Substitutions in a minibinder against the enamine deaminase RidA

The target is the bacterial enamine deaminase RidA.

Target sequence: MAETFKHIAIDPDPLAAYFIAPAKQVGDLLFLSGQAAIDESGAIVGGGDFDSQLAQTFANIERVLAVAGSDLSKVVKVTIYMKDMSHFPKIVEARKRYFTAPYPADTTVEVKGLALPELMIEIDVIAAV

Starting minibinder sequence: RTLQELADQKDFNELAIRLGLAIGAGDDDASFEIFFFLLDVYYELKAQGELGAADADKVRKTLDGVEAFYRENKDPRARRALEAIEEVRR

Predicted structure:
Amino acid sequence: MAETFKHIAIDPDPLAAYFIAPAKQVGDLLFLSGQAAIDESGAIVGGGDFDSQLAQTFANIERVLAVAGSDLSKVVKVTIYMKDMSHFPKIVEARKRYFTAPYPADTTVEVKGLALPELMIEIDVIAAV
Amino acid sequence: RTLQELADQKDFNELAIRLGLAIGAGDDDASFEIFFFLLDVYYELKAQGELGAADADKVRKTLDGVEAFYRENKDPRARRALEAIEEVRR
């Protein structure tokens, strides 16, 4: 039996210019591209403000999940890439704000940089449909 | 590793992680222990002038980043921590 691959389309799609999908569905699982603090116009939001970038990143995740018929309660894995681990207490707050127990599986790492130098955080998720 | 060993090794990332985890767990004793330890480290780094400035800034970001948590915490130590955050911002 072959799994079907489903493209999740959004409009507007600021990731299209980077030649990547917002998400792909394989069976009952959604795989999102990493989301960051880029609004629907493609502008970077929040400048150097970590709280603003974190909030926009989650808003983008929620938008993609909603288009795919999912939501944050169905997230099973979160991968968090951040440039400065000093913000880790804010990551703990975000987990409690956006998710509930039992929490998703998680990887959180400090990275040397993200694709755009103004970005402070990027998050990808795997979710159920 | 103890908090002092982490600070001696400049492992400020691990200190930030431990602080965040203590706060997330609601472990007030641990969170305030780590917070006030980091506050002491901040002032020691500040006293080093330019040689300590980058490390002081990293520790300052961690201290500043927990303000919202402490504003909602009723423990009297939270008020002292909030006062310290305001002083660090000067």
């Amino acid at each position: 039996m072959a799994e079907t691959f489903k493209h999740i389309a959004i409009d507007p799609d600021p990731l299209a210019a980077y030649f990547i999908a917002p998400a792909k569905q394989v069976g009952d699982l959604l795989f999102l591209s990493g989301q960051a603090a880029i609004d629907e116009s493609g502008a970077i939001v929040g400048g150097g403000d970590f709280d603003s970038q974190l909030a926009q990143t989650f808003a983008n995740i929620e938008r993609v999940l909603a288009v795919a018929g999912s939501d944050l309660s169905k997230v099973v894995k979160v991968t968090i890439y951040m440039k400065d681990m000093s913000h880790f207490p804010k990551i703990v707050e975000a987990r409690k704000r956006y998710f509930t127990a039992p929490y998703p599986a998680d990887t959180t790492v400090e990275v040397k940089g993200l694709a755009l130098p103004e970005l402070m955080i990027e998050i990808d998720v795997i979710a159920a449909v | 590793r103890t908090l002092q060993e982490l600070a001696d090794q400049k492992d400020f990332n691990e200190l930030a992680i431990r602080l965040g985890l203590a706060i997330g767990a609601g472990d007030d004793d641990a969170s305030f222990e780590i917070f006030f330890f980091l506050l002491d480290v901040y002032y020691e780094l500040k006293a080093q002038g330019e040689l300590g400035a980058a490390d002081a800034d990293k520790v300052r970001k961690t201290l500043d980043g927990v303000e919202a948590f402490y504003r909602e915490n009723k423990d009297p130590r939270a008020r002292r921590a909030l006062e310290a955050i305001e002083e660090v911002r000067r």

All structures and effects on binding described here are computed, and none has been measured.

The first mutant, Gly24Ala in helix 2 of the binder, is computed to be favorable and becomes the baseline, the design on which the next substitution is made and judged. Gly24 makes a backbone hydrogen bond to target Lys96, whereas the alanine loses that bond and only grazes target Val92. Contacts also shift on binder helix 4. Lys58 trades its salt bridge with target Glu110 for hydrogen bonding to target Ser86, Lys61 settles against target His87, and Phe69 leaves target Pro89. The benefit may owe more to this rearrangement than to the added methyl group's own contact.

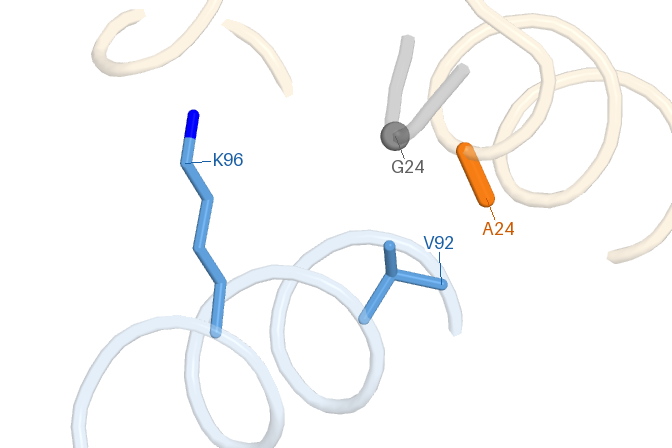
Gly24Ala beside target Val92 and Lys96, with the old side chain in gray, the new one in orange and target residues in blue. In every panel, a dashed line is a polar contact in that particular model; the text counts only contacts that most of the models share.

Leu21Phe, also in helix 2, underperforms the baseline in silico, so leucine stays. Both side chains rest against target Phe88, so the aromatic ring finds no new partner, and a salt bridge between binder Glu72 and target Lys96 disappears. The larger, stiffer ring may fit this spot less comfortably than leucine does.

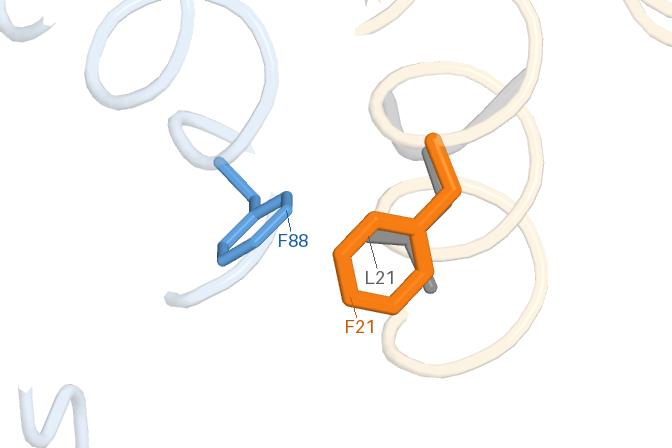
Leu21Phe on the binder, shown with target Phe88.

Ile23Ala is predicted to stabilize the complex greatly, and it joins Gly24Ala in the baseline. Neither isoleucine nor alanine at this helix 2 position has a lasting contact with the target. Next door, binder Ala24 now sits firmly against target Val92 and recovers the backbone hydrogen bond to target Lys96. Meanwhile the binder loses the Ile17 contact with target Met85, a Lys58 hydrogen bond to target Ser86 and the Glu72 salt bridge with target Lys96. This mixed exchange does not readily explain so large a gain. Alanine's high helix propensity, or the removal of bulk, may let helix 2 seat itself better.

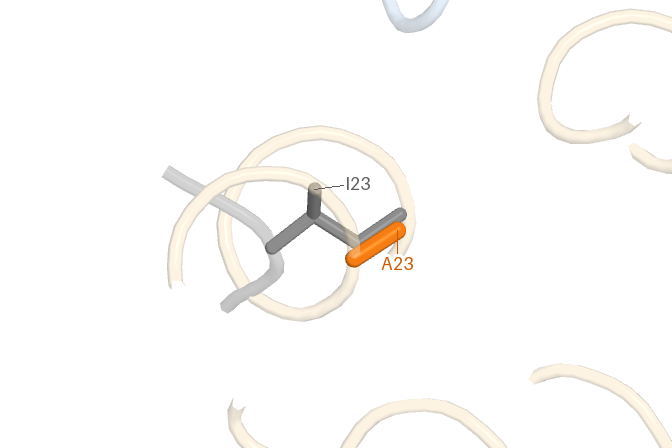
Ile23Ala on the binder, with no target residue near enough to be drawn.

For Asp64Gln in helix 4, the predicted effect is negative, and the substitution is dropped. The aspartate forms a salt bridge with target Lys90, while glutamine makes only glancing contact with that lysine. A neutral amide can still form hydrogen bonds but cannot pair charges, so the negative charge is probably what counts here.

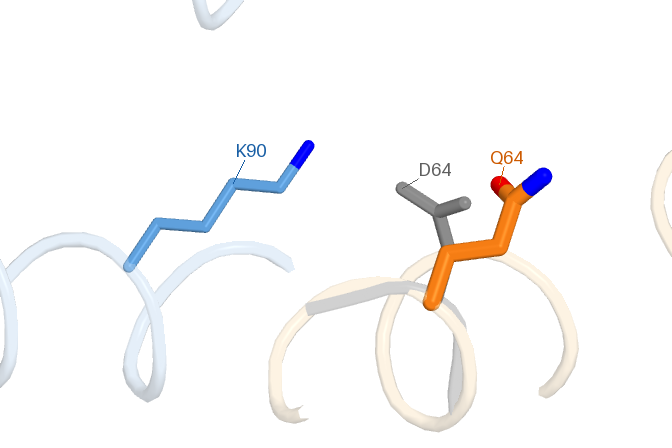
Asp64Gln on the binder, next to target Lys90.

Ile17Tyr in helix 2 is computed to be unfavorable and is not kept. Tyrosine lies against target Phe88 just as isoleucine does, but the neighboring binder residue Ala16 loses its contact with target Ser86. A plausible reading is that the long ring props this part of the helix away from the target.

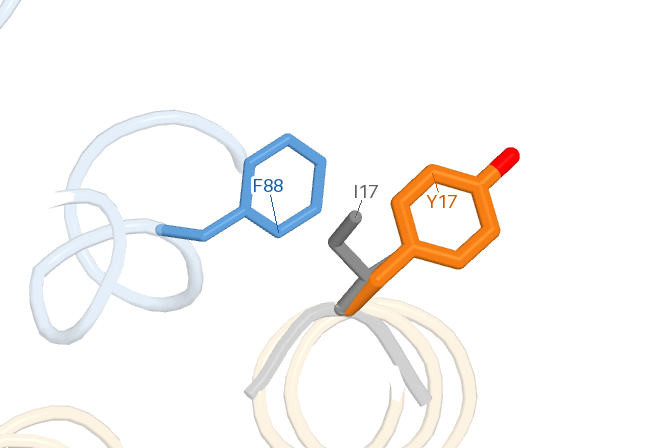
Ile17Tyr on the binder, drawn with target Phe88.

Ala24Leu is predicted to destabilize the complex severely, leaving alanine in the baseline. Leucine keeps the contact with target Val92, but the backbone hydrogen bond to target Lys96 is gone. Binder Ile17 regains its contact with target Met85, which is not enough to compensate. The helix seems to pass close to the target here, with space for a methyl group but too little for leucine.

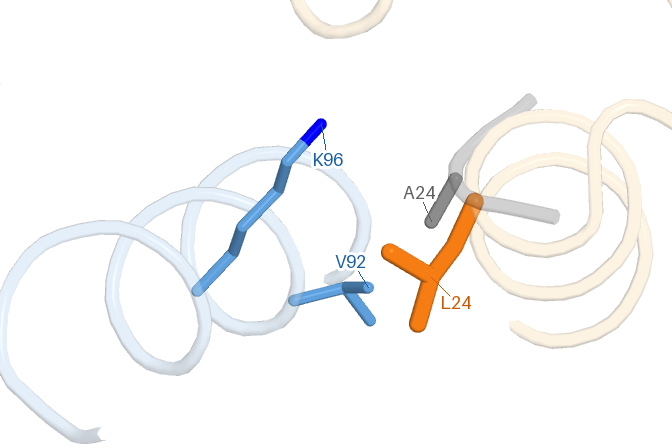
Ala24Leu on the binder, with target Val92 and Lys96.

Leu21Ile is computed to be essentially neutral, so the baseline is unchanged. In the current baseline, Leu21 touches both Phe88 and Val92 of the target, and isoleucine retains only Phe88. This suggests that an aliphatic side chain of this size against Phe88 matters more than the extra reach to Val92.

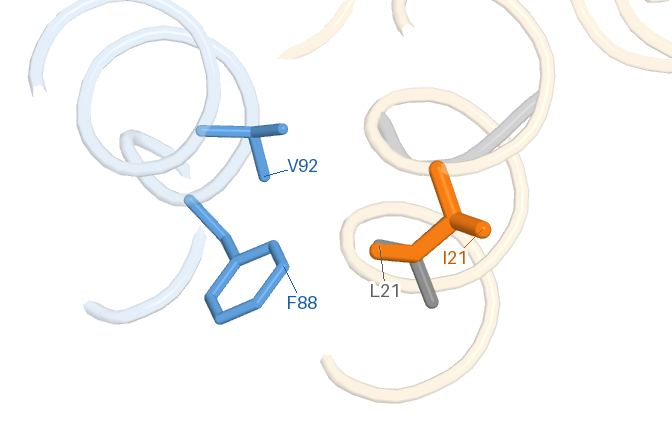
Leu21Ile on the binder, alongside target Phe88 and Val92.

The predicted effect of Lys61Gly in helix 4 is strongly negative, and lysine is retained. Lys61 forms a salt bridge with target Asp84 and lies along target Ser86 and His87, while glycine keeps only a faint touch on Ser86. Lysine suits such a site because it combines a charged tip with a long hydrocarbon stem. Losing both probably explains the drop, and glycine's flexibility may weaken the helix as well.

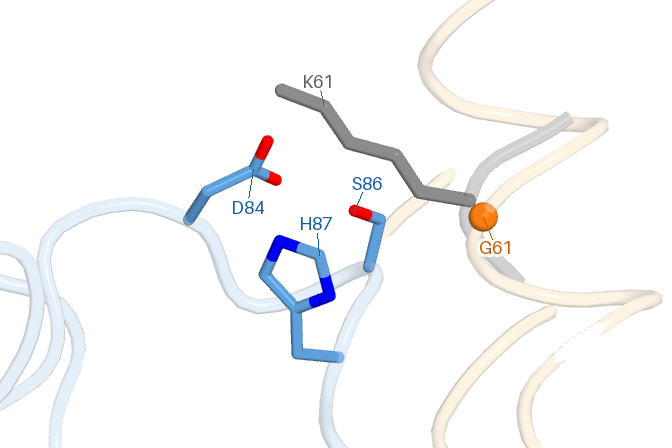
Lys61Gly on the binder, with target Asp84, Ser86 and His87.

Ala16Phe in helix 2 underperforms in silico and is set aside. Alanine touches target Ser86, and phenylalanine extends that contact to target Met85. However, binder Lys58 loses its backbone hydrogen bond to Ser86, and binder Lys61 comes away from the same serine. The ring appears to win its new contact by crowding a target residue that helix 4 also uses.

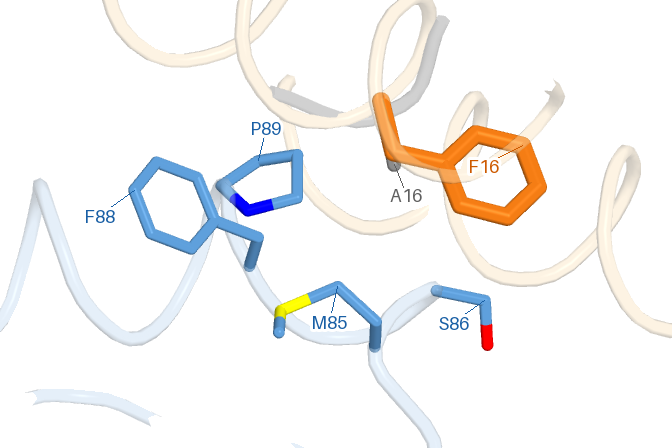
Ala16Phe on the binder, among target Met85, Ser86, Phe88 and Pro89.

Val66Leu in helix 4 performs about as well as the baseline in silico, and valine stays. Either side chain covers target Pro89. In the mutant, binder Ile17 also reaches target Met85 and binder Ala68 meets target Glu93, with no net predicted benefit. The proline ring seems to accept either aliphatic partner, and added contacts do not necessarily improve a design.

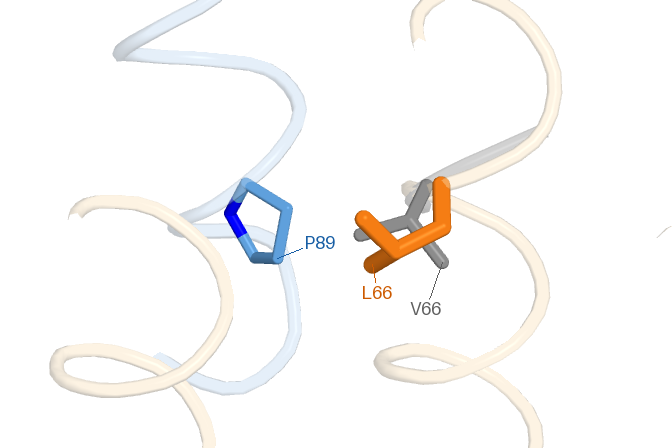
Val66Leu on the binder, beside target Pro89.

Thr62Gln, also in helix 4, is computed to be highly unfavorable and is discarded. Threonine makes a hydrogen bond to the backbone of target Ser86, whereas glutamine merely leans on that residue. On helix 2, binder Ala24 also loses its contact with target Val92. A backbone partner has little freedom to move, so threonine's short reach probably places its hydroxyl where the longer glutamine cannot place its amide.

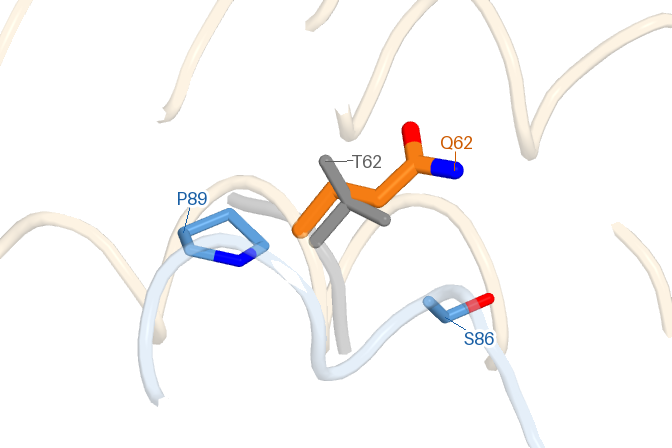
Thr62Gln on the binder, shown with target Ser86 and Pro89.

Val66Arg underperforms by a wide margin in silico, so the baseline keeps valine. Valine rests on target Pro89, but the mutant complex cannot be modelled reliably, which leaves no new contacts to interpret. Since leucine is tolerated here, a reasonable inference is that a long, charged side chain is a poor match for the nonpolar proline ring.

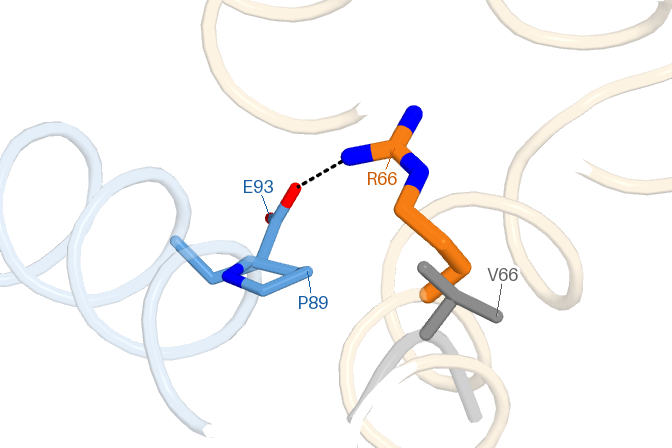
Val66Arg on the binder, with target Pro89 and Glu93.

Ile17Thr is predicted to destabilize the complex substantially and is not carried forward. Threonine still touches target Phe88, and binder Ala68 gains a contact with target Glu93, so the contacts alone do not account for the loss. Threonine is branched like isoleucine but is smaller and polar, and it probably offers the phenyl ring a poorer surface. Taken with the tyrosine mutant, this points to a preference for a medium-sized, fully nonpolar side chain.

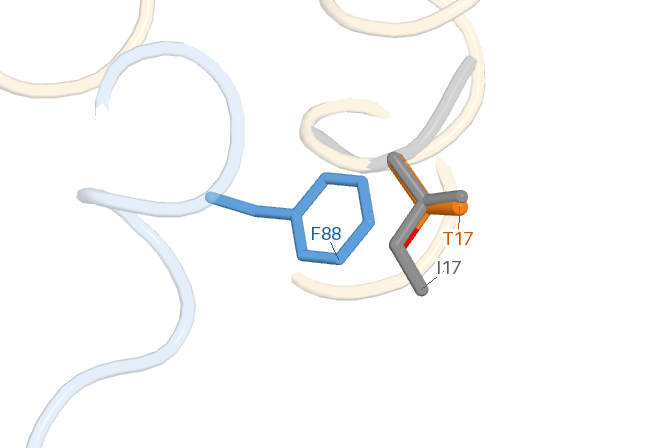
Ile17Thr on the binder, next to target Phe88.

With Phe69His in helix 4, the predicted effect is negative, and phenylalanine remains. Phe69 lies across target Val92 and Glu93. Histidine keeps Glu93 and adds a hydrogen bond to the backbone of target Pro89, while binder Ala68 also reaches Glu93, but the ring no longer meets Val92. The new polar bond apparently fails to repay the lost hydrophobic contact.

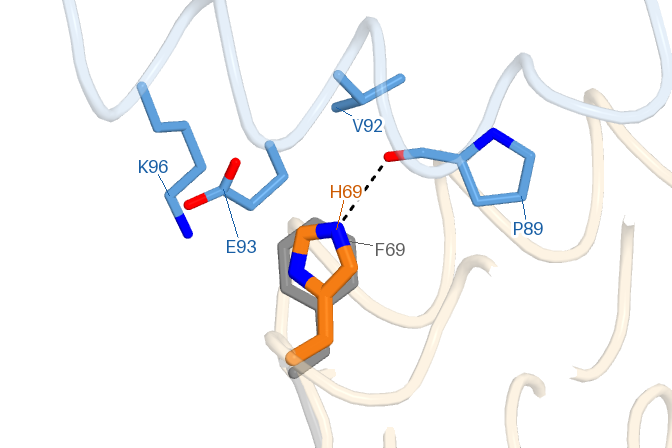
Phe69His on the binder, with target Pro89, Val92, Glu93 and Lys96.

Leu21Arg is computed to be unfavorable, and the baseline stands. Where leucine nestles against target Phe88 and Val92, arginine only skims Phe88. A new contact between binder Ala68 and target Glu93 does not make up the difference. With isoleucine tolerated and phenylalanine disfavored, this hydrophobic patch seems best served by an aliphatic residue of moderate size.

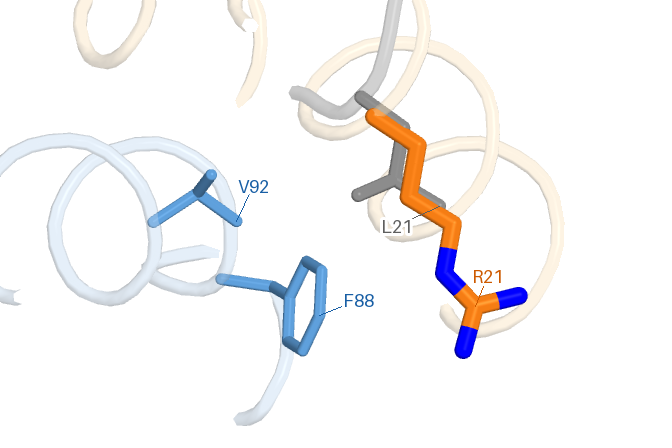
Leu21Arg on the binder, drawn with target Phe88 and Val92.

Ala24Gly, which restores the starting residue, outperforms the baseline in silico and is adopted. Glycine gives up the contact with target Val92 but keeps the backbone hydrogen bond to target Lys96, and binder Ile17 regains target Met85. The opposite substitution is computed to be favorable in the first mutant, where binder position 23 is still isoleucine, so the preference at position 24 depends on its neighbor. With Ala23 present, glycine may let the helix approach more closely, though the contacts do not establish this.

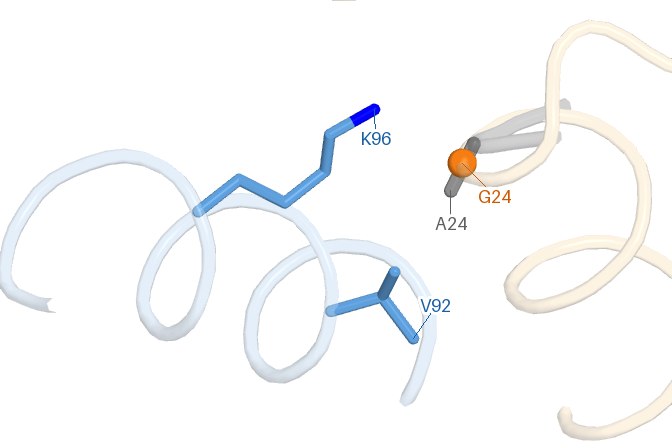
Ala24Gly on the binder, beside target Val92 and Lys96.

Phe69Lys has a strongly negative predicted effect and is rejected. Lysine keeps phenylalanine's contact with target Glu93 without forming a salt bridge to it. It also loses target Val92 and brings its positive charge close to target Lys96. Histidine loses Val92 too, so charge repulsion may be part of why lysine fares so poorly.

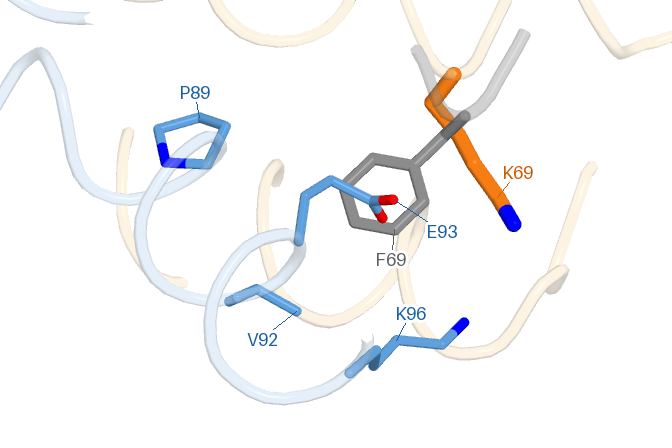
Phe69Lys on the binder, among target Pro89, Val92, Glu93 and Lys96.

The best design overall is the baseline reached with Ala24Gly, and it far outperforms the starting minibinder in silico. Because the changes at position 24 cancel, it differs from the start only by Ile23Ala.

Final minibinder sequence: RTLQELADQKDFNELAIRLGLAAGAGDDDASFEIFFFLLDVYYELKAQGELGAADADKVRKTLDGVEAFYRENKDPRARRALEAIEEVRR

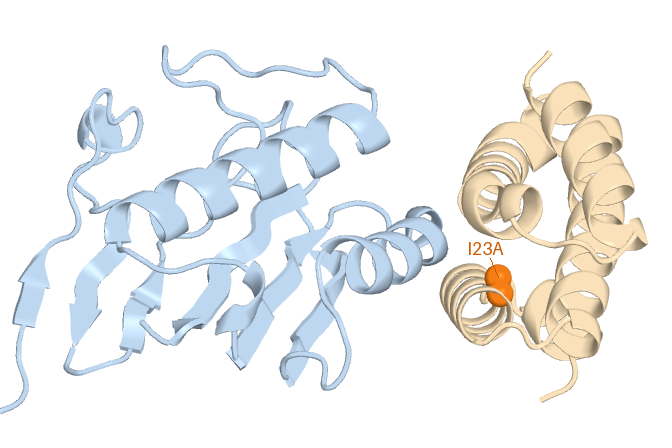
The whole final complex, with the target in pale blue, the binder in pale orange and the side chain changed by Ile23Ala as orange spheres.

The predictions favor a binder that covers the target's Met85, Phe88, Pro89 and Val92 with well-sized nonpolar side chains from helices 2 and 4. That means isoleucine at binder position 17, leucine or isoleucine at 21, valine or leucine at 66 and phenylalanine at 69. Around this patch they favor specific polar partners: binder Lys61 for target Asp84, binder Thr62 for the backbone of target Ser86, and binder Asp64 for target Lys90. In the final model, binder Asn13 also meets target Met85 and hydrogen bonds to target Glu110, and binder Lys58 makes a backbone hydrogen bond to target Ser86, although no mutant tests either position.

Elsewhere on helix 2, the predictions favor small residues: alanine at 16, alanine at 23 even though it has no steady target contact, and glycine at 24 once Ala23 is in place. They argue against bulk at binder positions 16 and 24, aromatic rings at 17 and 21, and polar or charged side chains facing the hydrophobic patch, including a positive charge near target Lys96. They also disfavor removing the charges at 61 and 64, or replacing the short hydroxyl side chain at 62 with a longer amide.